Engineer: The target is the excreted virulence factor EspC (Type VII ESX diderm) from Micromonosporaceae.

Target sequence: MTNSEPNSGTRLGADLYGLWRAGRDNLPTVAAVYSTAGDALDAAAVGVAGAFVRSGNLPGVPYGPAYQPWTELHDILAKICHDTADNIEATADALCVATVEYARADYEAASEFARLLEVNGEPKADIG

Starting minibinder sequence: QIRRPSFETAKVSPKETAEFVRERIDDFFERKRRGTGKSDDELINDLVLDLIAFFTPTISDYL

Predicted starting complex, target first:
Amino acid sequence: MTNSEPNSGTRLGADLYGLWRAGRDNLPTVAAVYSTAGDALDAAAVGVAGAFVRSGNLPGVPYGPAYQPWTELHDILAKICHDTADNIEATADALCVATVEYARADYEAASEFARLLEVNGEPKADIG
Amino acid sequence: QIRRPSFETAKVSPKETAEFVRERIDDFFERKRRGTGKSDDELINDLVLDLIAFFTPTISDYL
């Protein structure tokens, strides 16, 4: 027994915990940035029709020529933001699941991962 | 070379997501085994950036 050197299972467990935290913290933080940007674009759309209305009560064509290109660009940008946020949240969940599954293949790794979850007050994962 | 999802799958399916995540975890551990000179934090950050890049579509994906 060599207590001066960490065994590979303990090191694996610690690395899996670090990756698990990336899924619980780092990726959701980035997803929130994209979600906030998408919400800001959605809020900008609320007043946009008024910004492009032509003066007077012109029949048939209430908006100037910049309105449709702006609407098309806005729709694409908002969709990019929201889709990216959704993809990153799904990826964060998949990363957490994968780290737990990885830990199940190695008893020492699972033990260390579970210890780190408990020490840091995280929800217990069913590592087995 | 990492392939991106097609435009019809701009929202990446759960299966493709799980596969790519597992590939990035395997690569993370391969880099640790080889001894890249990067710290653990740097390797985790690289993995996070790779995941973000893979799942961030461009404007051309929607045109």

Analyst: Every structure, gain, loss and neutral effect here is computed rather than measured.

Engineer: The first variant has the binder substitutions Leu51→Phe and Tyr62→Gln. Leu51, in helix 2, touches target Thr91, while loop residue Tyr62 lies against target Ile76, Lys79 and Ile80 and hydrogen-bonds to Asp83. Does the pair weaken the binder's hold?

Analyst: Yes, the predicted hold is greatly reduced. No reliable pose emerges, so contacts cannot show which substitution is responsible. The starting design remains the parent sequence.

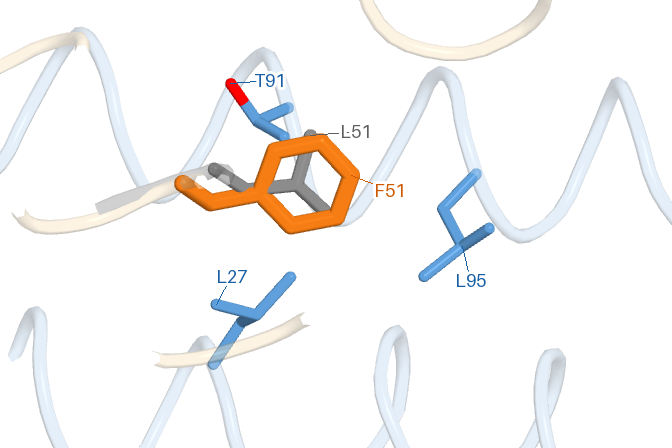
Leu51→Phe near target Leu27, Thr91 and Leu95, with the old side chain gray, the new one orange and target residues blue. These views use one predicted model apiece and draw its polar contacts as dashes; only those that persist from model to model count as bonds in the text.

Engineer: Ile2→Leu, in a loop, and Leu49→Asn, in helix 2, replace residues with no lasting target contact. Is this a gain or a loss for binding?

Analyst: A predicted loss. Neither new residue engages the target, though binder Val48 now meets target Leu27. The contacts don't explain the decline, but asparagine may destabilize the helix.

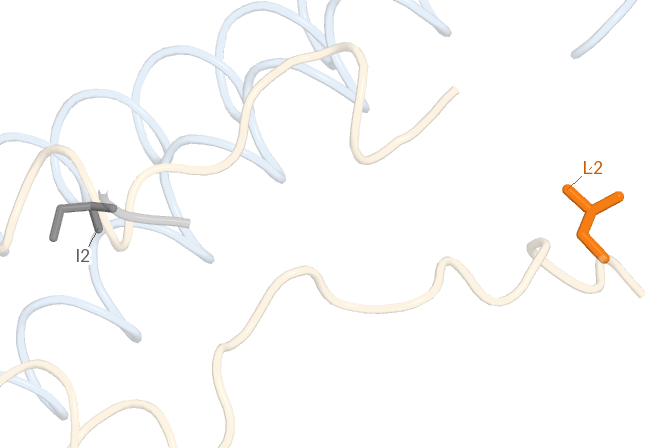
Ile2→Leu, with the old binder overlaid on the new pose and no target residue close enough to draw.

Engineer: Binder Ile25, in helix 1, nestles among target Leu19, Leu95, Ala98 and Tyr102. True or false: Ile25→Phe changes binding very little.

Analyst: False; predicted binding deteriorates sharply, and the binder can't be placed with confidence. The ring is probably too bulky for that hydrophobic pocket.

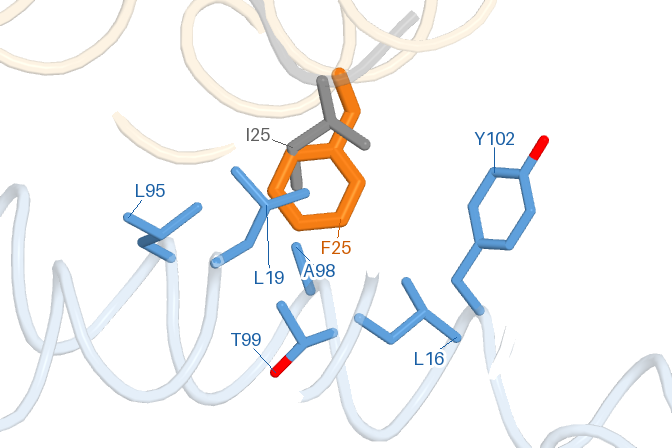
Ile25→Phe among target Leu19, Leu95, Ala98 and Tyr102.

Engineer: Binder Phe55, in helix 2, rests on target Asn87 and Thr91, with a backbone hydrogen bond to Asn87. Does Phe55→Asn loosen the hold?

Analyst: No, the modelled hold becomes firmer, and this variant becomes the parent sequence. Asn55 touches target Asn87 and Ile88 and hydrogen-bonds to Thr91, whose hydroxyl seems to suit a small polar partner better than a ring. Elsewhere, binder Val48 gains a contact, while Ile52 and Thr56 lose some packing.

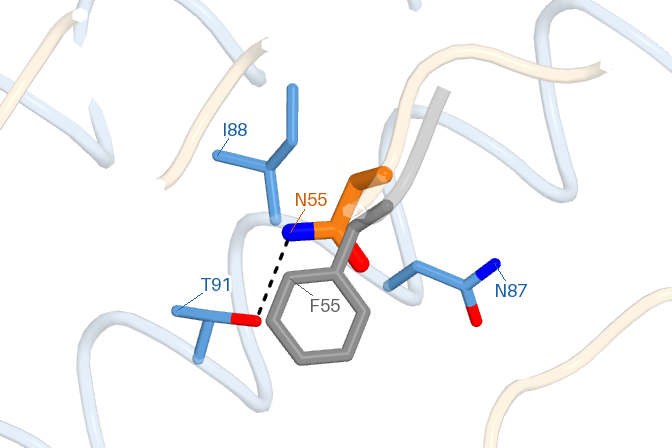
Phe55→Asn beside target Asn87, Ile88 and Thr91.

Engineer: Binder Phe29, in helix 1, covers target Leu12, Asp15, Leu16, Leu19 and Tyr102. Is Phe29→Pro a gain or a loss?

Analyst: A large computed loss. Pro29 leaves that patch and touches only target Thr2. Proline lacks the backbone amide hydrogen a helix relies on, so it likely distorts helix 1 as well as removing hydrophobic surface.

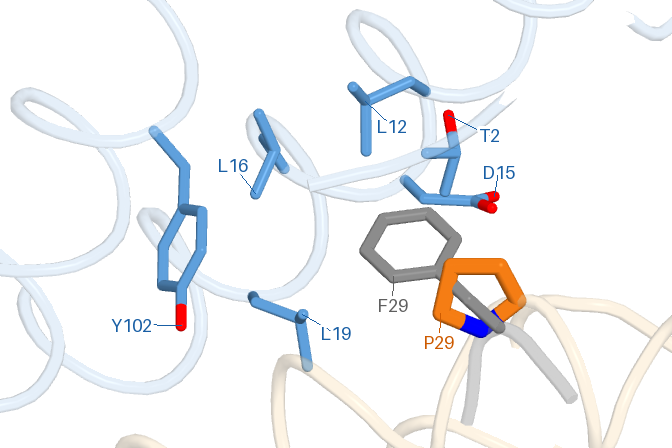
Phe29→Pro with target Thr2, Leu12, Asp15, Leu16, Leu19 and Tyr102.

Engineer: In the binder's opening loop, Thr9 has no stable partner and Ala10 touches target Asp83. True or false: Thr9→Asn with Ala10→Gly makes little difference.

Analyst: False; predicted binding improves, and both join Asn55 in the parent sequence. Asn9 only grazes target Asp83, but the backbones of binder Gly10 and Val12 now hydrogen-bond to target Asn87, and binder Lys11 adds a salt bridge to target Asp83. Glycine's flexibility may let the loop settle closer, though neither substitution can be credited alone.

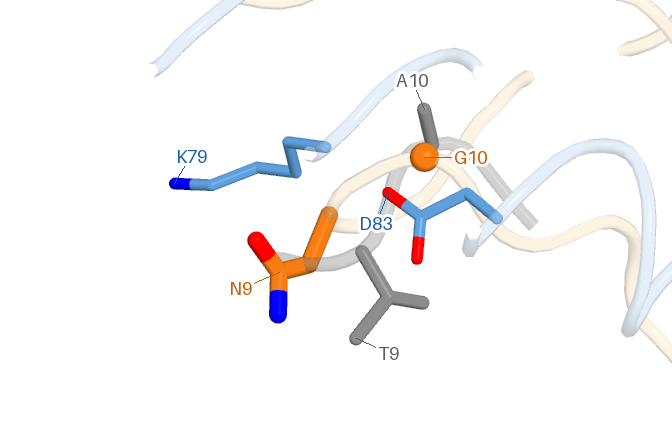
Thr9→Asn and Ala10→Gly near target Lys79 and Asp83.

Engineer: Binder Asn55 now touches target Asn87, with a backbone hydrogen bond there, and also bonds to Thr91. Does Asn55→Tyr reduce the hold?

Analyst: Yes, the predicted hold is reduced. Tyr55 keeps the Asn87 interactions but leans on Thr91 without a hydrogen bond. As with phenylalanine, a ring seems a poor trade for that bond.

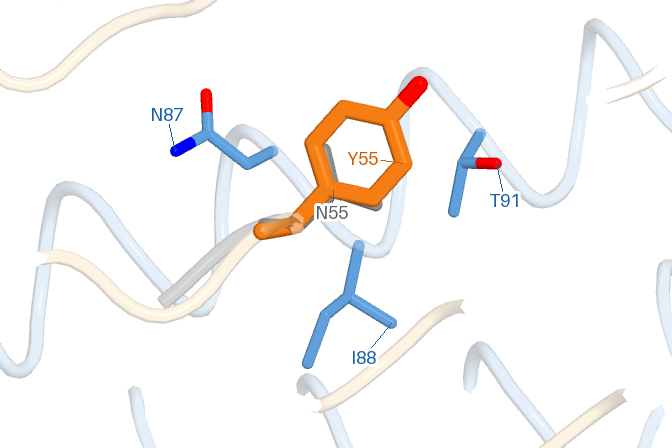
Asn55→Tyr beside target Asn87, Ile88 and Thr91.

Engineer: Binder Phe28, in helix 1, contacts target Asp15 and Leu19, and binder Ile52, in helix 2, contacts target Val30 and Ile88. Is Phe28→Ala with Ile52→Gln a gain or a loss?

Analyst: Seemingly neither; the prediction is a wash, so the parent sequence stays. Ala28 has no lasting contact, and binder Leu47 loses target Leu19. Gln52 keeps isoleucine's partners and also touches and hydrogen-bonds to target Tyr34. A loss and a gain may cancel, or both may be minor.

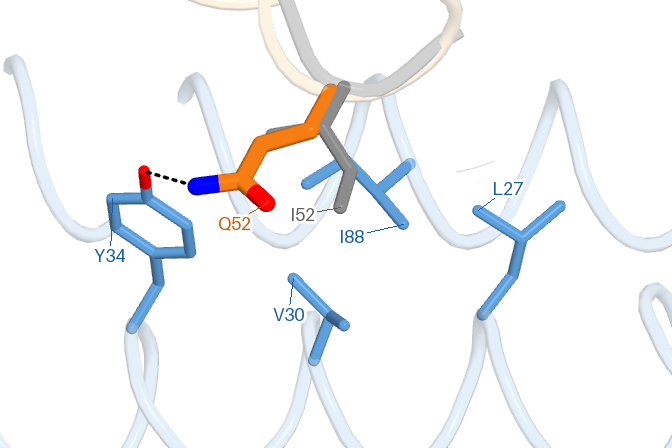
Ile52→Gln among target Leu27, Val30, Tyr34 and Ile88.

Engineer: Phe28→Trp enlarges the ring over target Asp15 and Leu19, and Ile59→Met alters a loop residue touching target Ile76. True or false: together they change binding very little.

Analyst: True, as modelled, and neither is kept. Trp28 has the same partners, and Met59 adds target Leu73. Target Leu19 exchanges binder Ile25 and Leu47 for Ile44, suggesting that packing is rearranged without improving.

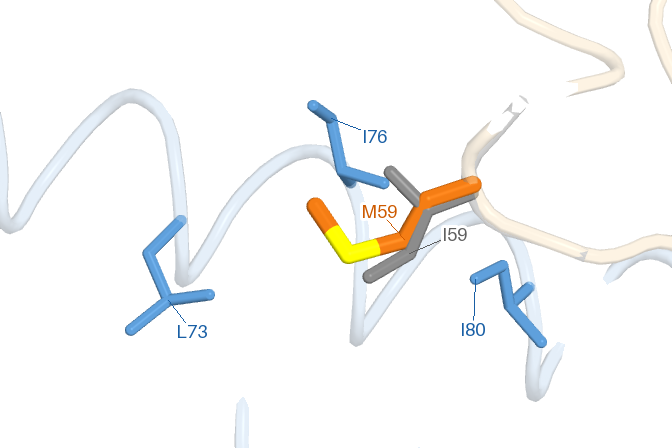
Ile59→Met near target Leu73, Ile76 and Ile80.

Engineer: Binder Lys15, in helix 1, makes no consistent target contact. Does Lys15→Arg weaken the hold?

Analyst: No, the expected hold is unaffected. Arginine keeps the positive charge and likewise finds no partner. A hydrogen bond appears between binder Asn9 and target Lys79 without evident benefit, and Lys15 stays.

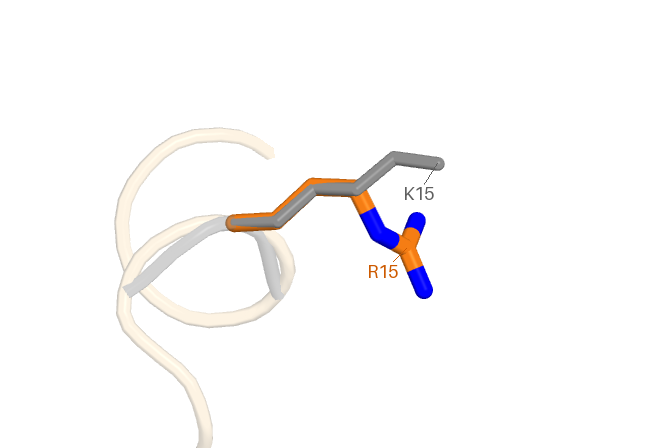
Lys15→Arg, with no target residue near enough to show.

Engineer: Binder Val21, in helix 1, sits against target Ala94 and Leu95. Is Val21→Tyr a gain or a loss, in your view?

Analyst: A large predicted loss. Tyr21 touches target Thr91 and Ala94 and hydrogen-bonds to Thr91, but gives up Leu95. In the binder's loop, Lys11 loses packing and Val12 loses its backbone bond to target Asn87. The site probably has too little room for a ring, and new hydrogen bonds don't compensate.

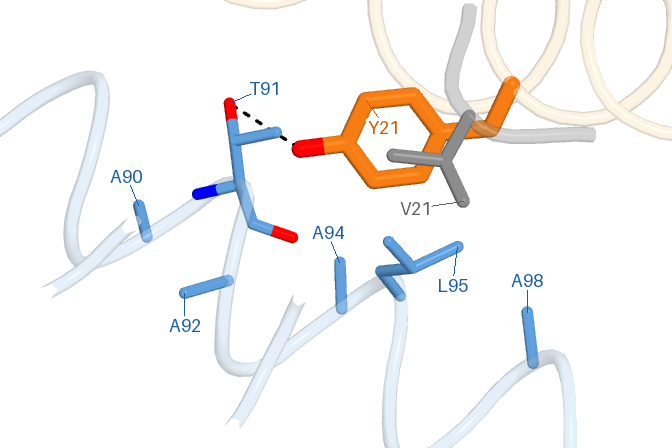
Val21→Tyr against target Thr91, Ala94 and Leu95.

Engineer: Binder loop residue Val12 touches target Asn87 and bonds to it through the backbone. Binder Tyr62 meets target Ile76, Lys79 and Ile80 and hydrogen-bonds to Asp83. True or false: Val12→Pro with Tyr62→Phe hardly alters binding.

Analyst: False; computed binding deteriorates. Pro12 still touches Asn87 but has no amide hydrogen to donate. Phe62 keeps Lys79 and Ile80, loses Ile76 and lacks the hydroxyl for Asp83. Either missing hydrogen bond could matter, as could the packing lost by binder Lys11 and Thr56.

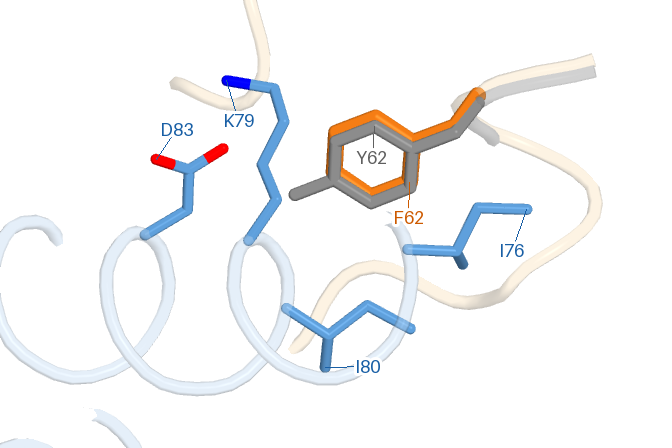
Tyr62→Phe beside target Ile76, Lys79, Ile80 and Asp83.

Engineer: In helix 1, binder Arg22 forms a salt bridge with target Glu101 and touches Tyr102, while binder Phe29 covers target Leu12, Asp15, Leu16 and Leu19. Do Arg22→Ile and Phe29→Leu reduce the hold?

Analyst: No, the predicted hold is about the same, and the parent sequence stands. Both new residues touch target Tyr102, and Leu29 keeps target Leu12. The salt bridge may be worth little, as is common where water competes for the charges.

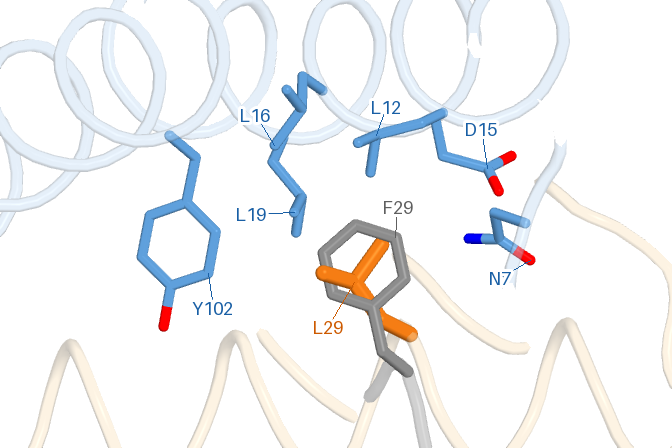
Phe29→Leu with target Leu12, Asp15, Leu16, Leu19 and Tyr102.

Engineer: Lys11→Asn replaces the loop residue that pairs with target Asp83 and Asp86, and Arg22→Phe replaces the partner of target Glu101 and Tyr102. Is the combination a gain or a loss?

Analyst: A wash in the predictions, so neither carries forward. Asn11 hydrogen-bonds to target Asn87, which binder Val12 releases, and Phe22 lies on target Ala98 and Tyr102. The new contacts may offset the lost salt bridges, or those bridges may contribute little.

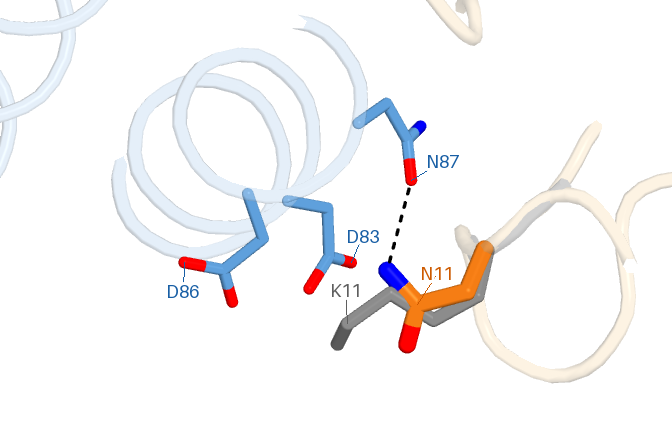
Lys11→Asn near target Asp83, Asp86 and Asn87.

Engineer: Binder Ile59 touches target Ile76. True or false: Ile59→Met alone changes binding very little compared with the parent sequence.

Analyst: True, by the prediction, so Ile59 stays. The longer methionine spans target Leu73 and Ile76, but the cost of ordering a flexible side chain may cancel the extra contact.

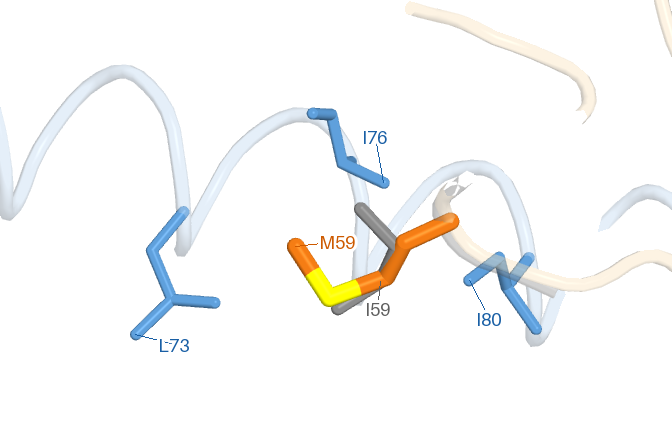
Ile59→Met alongside target Leu73, Ile76 and Ile80.

Engineer: Does Phe29→Leu alone, removing the ring from target Leu12, Asp15, Leu16 and Leu19, loosen the hold?

Analyst: No, the modelled hold is essentially unaffected, and Phe29 stays. Leu29 touches target Leu12 and Tyr102, while binder Ile44 shifts from target Gly18 to Leu19. A smaller hydrophobic residue that suits a helix appears sufficient.

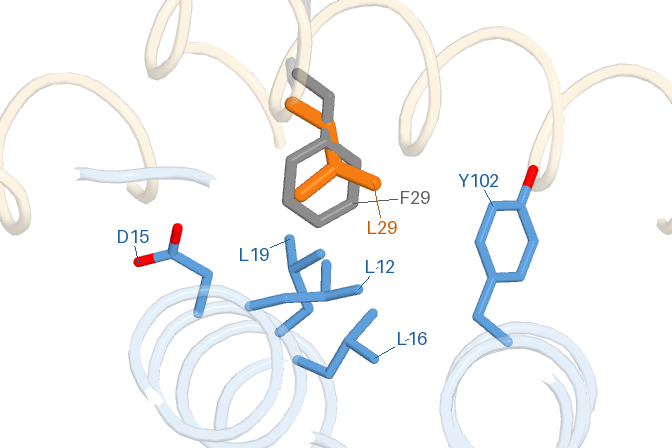
Phe29→Leu facing target Leu12, Asp15, Leu16, Leu19 and Tyr102.

Engineer: Binder Asn55 has hydrogen bonds with target Asn87 and Thr91. Is Asn55→Ser a gain or a loss?

Analyst: Neither, as computed, and Asn55 is retained. Ser55 preserves both bonds and touches target Asn87 and Ile88, while binder Val48 and Ile52 reach target Leu27. That supports a preference for a small polar partner for Thr91.

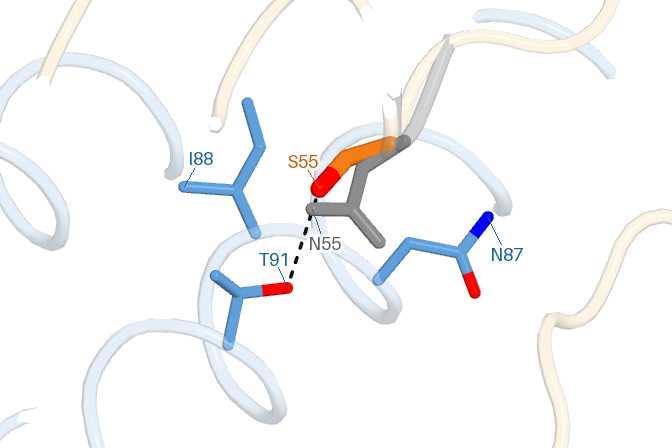
Asn55→Ser beside target Asn87, Ile88 and Thr91.

Engineer: Phe29→Tyr adds a hydroxyl to the ring covering target Leu12, Asp15, Leu16 and Leu19. True or false: binding changes very little.

Analyst: True in the prediction, so the parent sequence is unchanged. Tyr29 keeps all those partners but Leu19 and hydrogen-bonds to the backbone of target Leu12, apparently an even exchange.

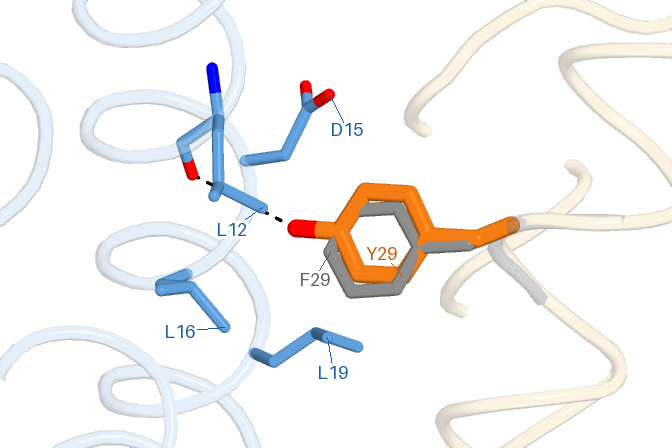
Phe29→Tyr against target Leu12, Asp15, Leu16 and Leu19.

Engineer: Which variant ranks best overall?

Analyst: The one carrying Thr9→Asn, Ala10→Gly and Phe55→Asn. Its interface is confidently modelled, and its predicted binding is far better than the starting design's.

Its sequence: QIRRPSFENGKVSPKETAEFVRERIDDFFERKRRGTGKSDDELINDLVLDLIAFNTPTISDYL

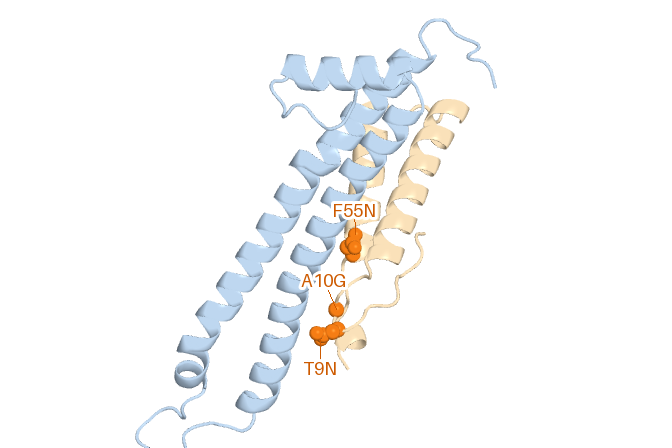
The whole final complex, with the target pale blue, the binder pale orange and the side chains that differ from the start as orange spheres.

Engineer: What does this target want from a binder?

Analyst: The predictions favor compact hydrophobic side chains at binder positions 21 and 25, against target Leu19, Ala94, Leu95 and Tyr102. Binder position 29 accepts phenylalanine, leucine or tyrosine near target Leu12.

They also favor polar partners around target Asn87 and Thr91: asparagine or serine at binder position 55, and an opening loop with Asn9 and Gly10 whose backbone can bond to Asn87. Binder Val12, Leu49, Leu51 and Tyr62 look worth keeping, though that evidence comes only from paired substitutions. Binder positions 15 and 59 tolerate conservative changes, and 11, 22, 28 and 52 appear adaptable in the combinations tried.

The predictions argue against aromatic rings at binder positions 21, 25 and 55, and against proline at 29. Extra contacts alone promise little unless the side chain fits its site and leaves the surrounding hydrogen bonds intact.